Engineer: The target is a bacterial RidA family protein, and the site spans a helical surface with neighbouring loop and strand residues. The binder is an antibody Fv.

Target sequence: MSQGVRVKDTLYISGQFSHDMQGEFIGAGDIERQTQQTLDNLDRVLAGFGAERSNLAYVEIYLTDVQAHFEPCVALFKRYVGAHRPAGSLIGVTGLASPEQLVEISAIAHLN

Starting VH and VL: VH: QITLKESGPTLVKPTQTLTLTCTVSGFDVKYYDIHWIRQPPGKALEWLGVILVYGDTKYNAAFMSRLTITKDNSKNQVVLTMNNMDPVDTATYYCAREDLWQNFIAYWGQGTLVTVSS VL: DIQMTQSPSSLSASVGDRVTITCKASQDINFNVAWYQQKPGKAPKLLIYDTSSRATGVPDRFSGSGYGTDFTFTISSLQPEDIATYFCQQDYGYISTFGQGTKLEIK

The predicted pose of the binder on its target:
Amino acid sequence: MSQGVRVKDTLYISGQFSHDMQGEFIGAGDIERQTQQTLDNLDRVLAGFGAERSNLAYVEIYLTDVQAHFEPCVALFKRYVGAHRPAGSLIGVTGLASPEQLVEISAIAHLN
Amino acid sequence: QITLKESGPTLVKPTQTLTLTCTVSGFDVKYYDIHWIRQPPGKALEWLGVILVYGDTKYNAAFMSRLTITKDNSKNQVVLTMNNMDPVDTATYYCAREDLWQNFIAYWGQGTLVTVSS
Amino acid sequence: DIQMTQSPSSLSASVGDRVTITCKASQDINFNVAWYQQKPGKAPKLLIYDTSSRATGVPDRFSGSGYGTDFTFTISSLQPEDIATYFCQQDYGYISTFGQGTKLEIK
């Protein structure tokens, strides 16, 4: 699965989660650490396409425990996007691919 | 059970500094944007500014030279400071919380009337 | 700053009437409009956000529409308890502005 696919001016960005540059999972049990690492990885994928966070059009945020993690996750996401406000959904799920994973963020961006 | 309550002096003399405290309960203030809005008697609402999640501030340009908003997460409080008060600053002052996801001001304090006169 | 021009400034109508209030934004603000009701001596109460979404507990007679610069707030059948001042608000970006308000009275 690619980290992202460009079709014309549209970027389809695969779900990002909390891994470092060596592929090690970061922040077991820590939603703020996982969210920040996820956003850093999203930002890295955007930069690889010559895009930035202001190009985000739509995001999906997946949480394994919405009640416990909604506030810290969304507060970090709001700081990341600043005054730019993409469309999006926040969705509760029973699990994600990695056993300790609390959050995943997928996105669509536009390059112009 | 989300509440916000403004407290501080109800009478201020011209040139003095106004300090108002917004005390919140039912949520952790560190995760939310908190706005200050005022309303002169019989007039429209005037947005003063916002303190964002993690402490950054934005102010209405008409007030920014004399306005400061700060947040104390450990006390669940937001503080408005407004320098060089004038009788035209007589108004009811509100603090209000933005919805985290939708970004609209959904929760308002009851307001506090501040009168500026000699 | 984005200015919100609200009209009319006051309105008198009968119980059961359809009431319409408009706001015009000085620039395109997409769907970023909210509408508030304020009764004398009380804080404003949010009725409509994102142009057309009703806040929790708001009766069906309150509605909103628009896009871009032109926005409309409607009370489909005026009730006696709807006597209030109504404000629009833009929340496009960090800086917010309110319309001047519309005072609604019963004939």
């Amino acid at each position: 699965m690619s980290q992202g696919v460009r079709v014309k001016d549209t970027l389809y960005i695969s779900g990002q989660f909390s891994h470092d540059m060596q592929g090690e999972f970061i922040g077991a049990g820590d939603i703020e650490r996982q969210t920040q690492q996820t956003l850093d990885n999203l930002d890295r994928v955007l930069a690889g396409f010559g895009a930035e966070r202001s190009n985000l059009a739509y995001v999906e945020i997946y949480l394994t425990d919405v009640q416990a993690h909604f506030e810290p996750c969304v507060a970090l996401f709001k700081r990341y996007v600043g005054a730019h406000r993409p469309a999006g959904s926040l969705i509760g799920v029973t699990g994600l691919a990695s056993p300790e994973q609390l959050v995943e963020i997928s996105a669509i961006a536009h390059l112009n | 059970q989300i509440t916000l309550k403004e407290s501080g002096p109800t009478l201020v003399k011209p040139t003095q500094t106004l300090t108002l405290t917004c005390t919140v309960s039912g949520f952790d203030v560190k995760y939310y944007d908190i706005h200050w809005i005022r309303q002169p008697p019989g007039k429209a609402l005037e947005w003063l500014g916002v303190i964002l999640v993690y402490g950054d501030t934005k102010y209405n340009a008409a007030f920014m030279s004399r306005l400061t908003i700060t947040k104390d997460n450990s006390k669940n409080q937001v503080v408005l400071t407004m320098n060089n008060m004038d009788p035209v600053d007589t108004a009811t002052y509100y603090c209000a919380r933005e919805d985290l996801w939708q970004n609209f001001i959904a929760y308002w304090g009851q307001g506090t009337l501040v009168t500026v006169s000699s | 700053d984005i200015q919100m021009t609200q009209s009319p400034s006051s309105l008198s109508a009968s119980v059961g009437d359809r009431v319409t209030i408009t706001c015009k934004a000085s620039q395109d603000i997409n769907f970023n409009v909210a509408w508030y009701q304020q009764k004398p001596g009380k804080a404003p109460k949010l009725l409509i956000y994102d142009t057309s979404s009703r806040a929790t507990g708001v009766p069906d007679r309150f509605s909103g529409s628009g896009y871009g610069t032109d926005f409309t707030f409607t009370i489909s059948s005026l009730q006696p308890e709807d006597i209030a001042t109504y404000f629009c608000q833009q929340d496009y970006g960090y800086i917010s502005t309110f319309g001047q308000g519309t005072k609604l009275e019963i004939k």

Analyst: All structures and binding effects here are computed rather than measured. Numbering runs sequentially along each chain.

Engineer: Should I expect Y to E at VH position 31, with V to I at VH 53, to boost binding?

Analyst: No, expect a large decline. In CDR-H1, Y31 hydrogen-bonds to target E32 and rests against target E71, P72 and A75, while VH V53 also meets A75. The new design has no reliable pose, but a glutamate may be repelled by those acidic neighbours.

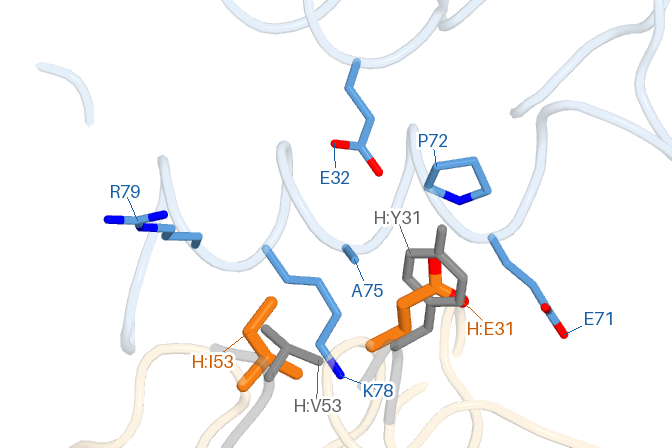
VH Y to E at 31 and V to I at 53 near target E32, E71 and A75, with old side chains gray, new ones orange and target residues blue. The close-ups each come from a single predicted structure, whose polar contacts are dashed; the text counts only contacts that most of the models share.

Engineer: Explain what VH Y to I at 31, D to Y at 33 and L to F at 100 do to binding.

Analyst: They are predicted to impair it severely. VH D33 forms a salt bridge with target K78, and L100 in CDR-H3 fits against target F70, E71 and V74. The new contacts are uncertain, though losing the charge and crowding that helix could both hurt.

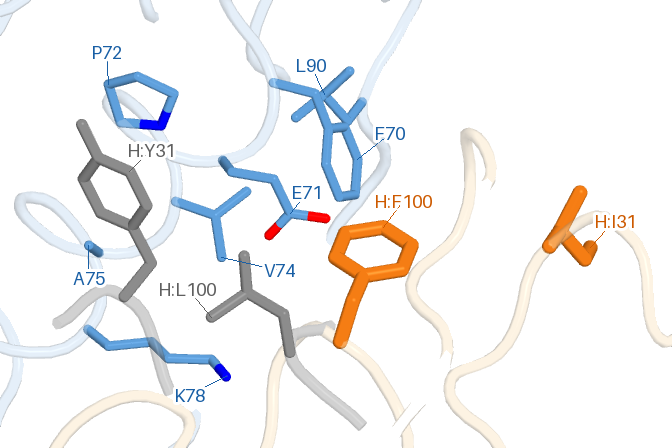
VH L to F at 100 and Y to I at 31, with target F70, E71 and V74.

Engineer: Would VH Y to F at 32, Y to L at 54 and L to V at 100, plus VL Y to H at 94, strengthen the grip?

Analyst: No, the predicted grip is far weaker. Originally VH Y32 hydrogen-bonds to target E71, VH Y54 lies against target L76 and R79, and VL Y94 bonds to the backbone of target A83. Phenylalanine lacks tyrosine's hydroxyl, but with no dependable pose the cause stays open.

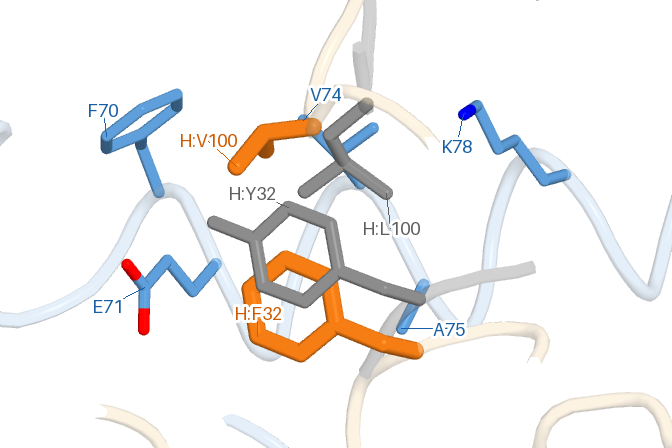
VH L to V at 100 and Y to F at 32, with target F70, E71 and V74.

Engineer: Predict which way VH D to E at 33 and W to L at 101 shift affinity.

Analyst: Downward; predicted affinity drops. VH W101 spans target I61, V74, G88, S89 and L90, whereas leucine reaches only V74. VH E33 keeps the charge but loses the salt bridge to target K78, and VL hydrogen bonds to target A83 and R85 disappear. Fit probably matters beyond charge or greasiness.

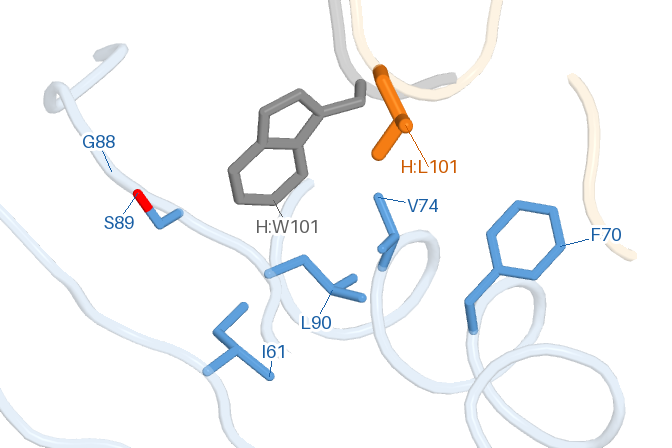
VH W to L at 101, with target I61, V74 and L90.

Engineer: Should I expect a boost from VH V to S at 53 and VL Y to D at 92?

Analyst: Yes, a boost is predicted, making this the best design so far. The contacts don't explain it well. VH S53 only grazes target A75, and VL D92 brushes target A83 and R85, where tyrosine made no steady contact. The VH Y31 bond to target E32, VH E98 bridge to target K78 and VL D91 backbone bond to target R85 are lost. Extra negative charge near R85 may compensate.

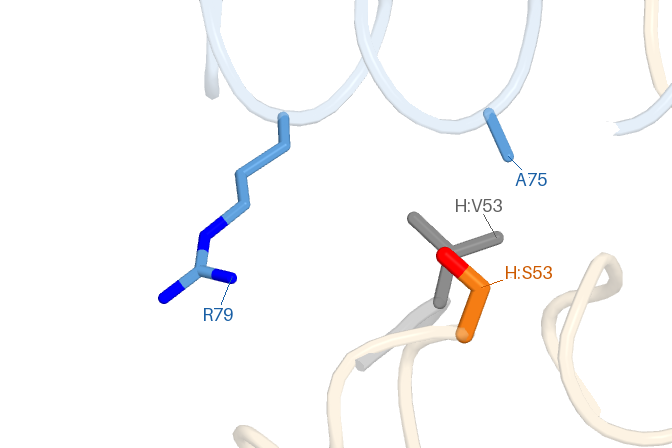
VH V to S at 53, with target A75 and R79.

Engineer: Building on that, explain what VH Y to K at 31 and Y to D at 54, with VL Y to K at 94, do.

Analyst: They sharply impair modelled binding. VH K31 gains a salt bridge to target E71 but leaves P72. VH D54 scarcely reaches target R79, and VL K94 gives up the packing against target G82 and A83. The new charge pairing apparently cannot replace the aromatic surfaces.

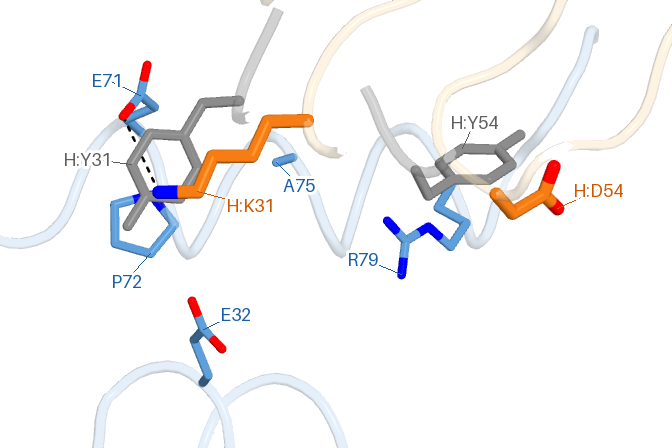
VH Y to K at 31 and Y to D at 54, with target E71, P72 and R79.

Engineer: Would VH Y to A at 31, D to S at 33 and N to D at 103, plus VL D to S at 92, tighten the grip?

Analyst: No, expect a much weaker grip. No trustworthy pose emerges. Removing the VH Y31 ring from the target helix and the VH D33 charge from target K78 plausibly costs too much.

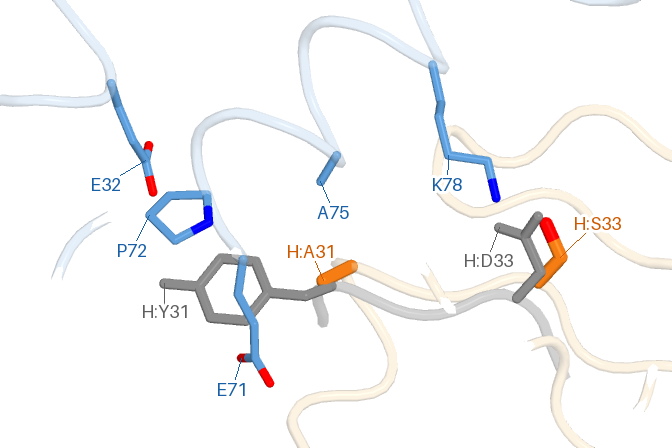
VH Y to A at 31 and D to S at 33, with target E71, A75 and K78.

Engineer: Predict the affinity shift for VH Y to R at 31 and D to Q at 33, with VL Y to K at 94.

Analyst: Steeply downward, by prediction. The binder cannot be placed reliably. The changes remove aromatic packing and an acidic partner for target K78, and added positive charge may sit poorly near target K78 and R85.

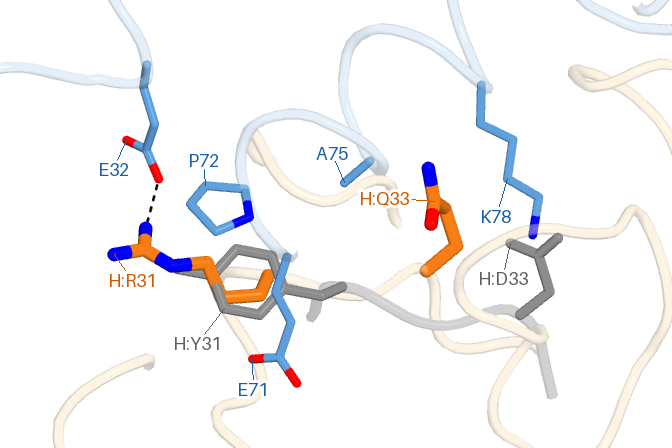
VH Y to R at 31 and D to Q at 33, with target E71 and K78.

Engineer: Should I expect VH Y to T at 32, D to L at 99 and N to D at 103, plus VL Y to R at 94, to help?

Analyst: No, expect a decline. VH D103 forms salt bridges with target K78 and R85, where asparagine only skimmed R85. But VH T32 loses target E71, VL R94 hardly meets target A83, and VH L100 slips off target V74. VH 99 stays marginal. The losses seem to outweigh the gains.

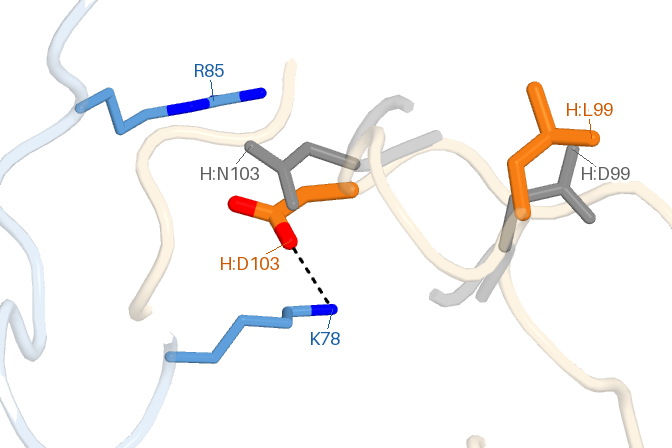
VH N to D at 103 and D to L at 99, with target K78 and R85.

Engineer: Explain the effect of VH N to S at 103 and A to D at 106, with VL F to N at 31 and D to T at 91.

Analyst: They enhance predicted binding and are carried forward. VH S103 and VL T91 only brush target R85, and the other changed positions make no steady contact before or after. The benefit may be indirect: VH E98 regains its bridge to target K78, the VH D99 backbone bonds to that lysine, and VH L100 reaches target A75.

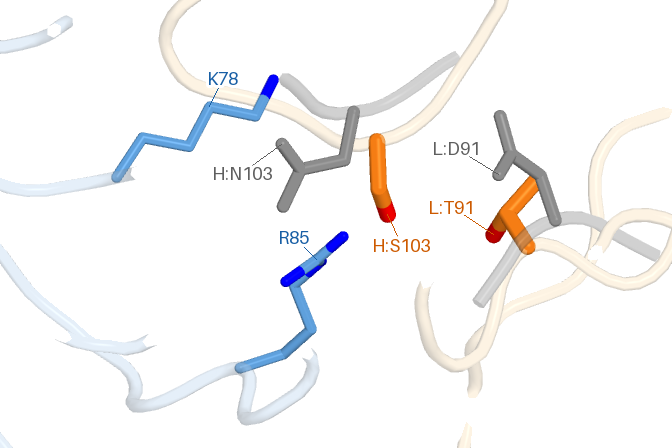
VH N to S at 103 and VL D to T at 91, with target K78 and R85.

Engineer: Would VH Y to K at both 31 and 32, D to G at 33 and L to W at 100 strengthen the grip?

Analyst: No, the computed grip is far weaker than in the best design so far. Both tyrosines and the leucine sit against the target helix around E71. Lysines lack flat rings and tryptophan may be too bulky, though there is no reliable pose to confirm this.

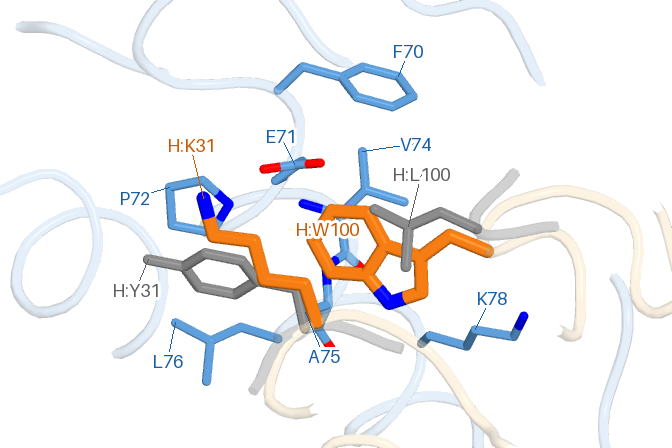
VH L to W at 100 and Y to K at 31, laid onto the earlier design's pose, with target F70, E71 and V74.

Engineer: Predict where affinity goes with VH Y to F at 31 and Y to P at 54, plus VL T to I at 91 and Y to P at 94.

Analyst: Downward; expect it to drop. VH F31 and P54 preserve their packing partners, and VL 91 remains peripheral. VL P94 loses most contact with target G82 and A83, and the VL G93 backbone releases target R85, although VL N32 and D50 engage that arginine. Proline may distort CDR-L3.

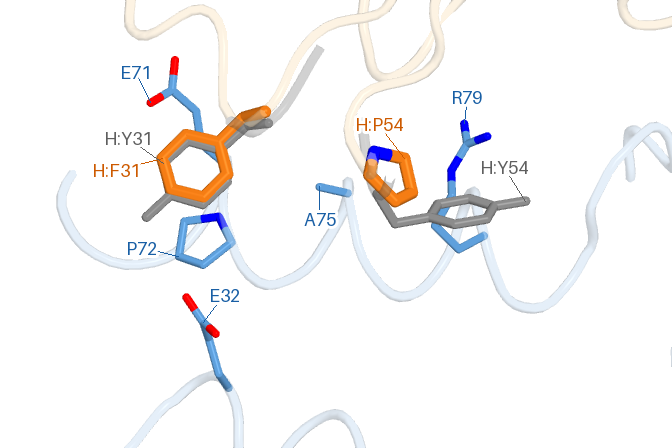
VH Y to F at 31 and Y to P at 54, with target E71, P72 and R79.

Engineer: Should I expect a boost from VH Y to Q at 54, E to Y at 98, D to E at 99 and W to N at 101?

Analyst: No, expect a large decline. Small, polar VH N101 abandons nearly all the surface tryptophan covered. Target K78 loses its bridge from VH 98 and backbone bonds from VH 99 and 100. A new hydrogen bond from VH Q54 to target R79 appears insufficient.

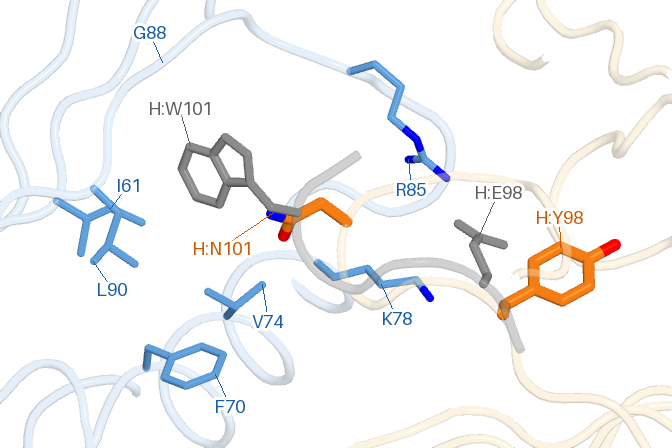
VH W to N at 101 and E to Y at 98, with target I61, V74, K78 and L90.

Engineer: Explain what VH Y to V at 54 and L to S at 100, with VL G to K at 93, do.

Analyst: They greatly impair predicted binding. VH S100 keeps target F70 and the backbone bond to K78 but loses E71, V74 and A75, suggesting that leucine's nonpolar bulk matters. VL K93 also loses glycine's backbone bond to target R85, while VH V54 still meets target R79.

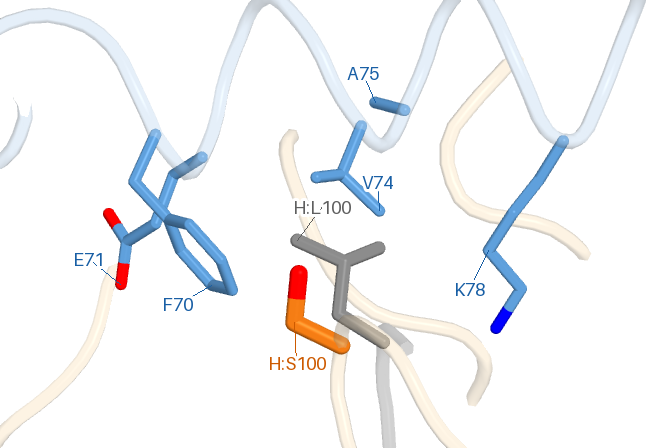
VH L to S at 100, with target F70, E71, V74 and A75.

Engineer: Would VH Q to Y at 102, with VL N to D at 30 and N to G at 32, strengthen the grip?

Analyst: Yes, modelled binding strengthens, and the changes are kept. The contacts offer no explanation: VH Q102 only grazed target K78, none of the new residues touches the target steadily, and the VH L100 backbone bond to K78 disappears.

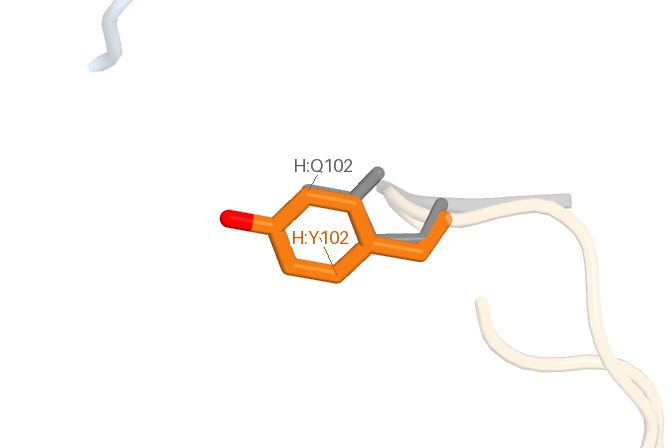
VH Q to Y at 102, with no target residue close enough to draw.

Engineer: Which design is best overall?

Analyst: That one, predicted to bind far better than the start, with a confidently modelled interface. It carries VH S53, Y102, S103 and D106, and VL D30, N31, G32, T91 and D92.

Final VH and VL: VH: QITLKESGPTLVKPTQTLTLTCTVSGFDVKYYDIHWIRQPPGKALEWLGVILSYGDTKYNAAFMSRLTITKDNSKNQVVLTMNNMDPVDTATYYCAREDLWYSFIDYWGQGTLVTVSS VL: DIQMTQSPSSLSASVGDRVTITCKASQDIDNGVAWYQQKPGKAPKLLIYDTSSRATGVPDRFSGSGYGTDFTFTISSLQPEDIATYFCQQTDGYISTFGQGTKLEIK

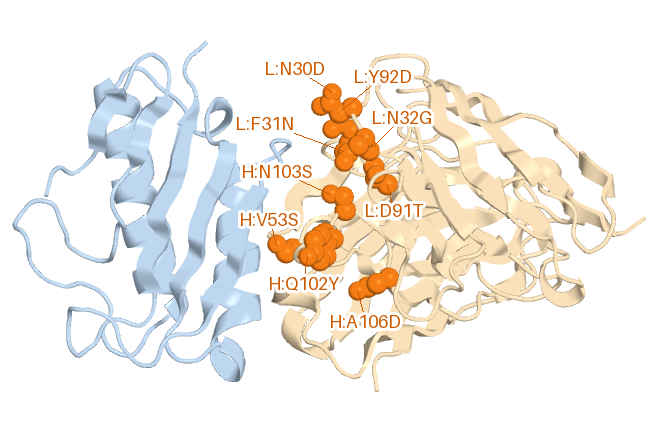
The whole final complex, with the target pale blue, the binder pale orange and side chains that differ from the start as orange spheres.

Engineer: What does this target want from a binder?

Analyst: The predictions favor a nonpolar centre, with leucine at VH 100 against target F70 and V74 and tryptophan at VH 101 reaching target I61 and L90. Around it they favor tyrosines: VH 31 and 32 at target E71, VH 54 at target R79, and VL 94 at target G82 and A83. Acidic VH D33 and E98 and the VH D99 backbone hold target K78, VH K30 pairs with target E32, and the VL G93 backbone holds target R85.

Changes come in groups, so individual roles are inferred. Still, the predictions favor adjusting the periphery, often with small or acidic residues, while avoiding a shrunken centre, charges in place of the tyrosines, or loss of the acids around target K78.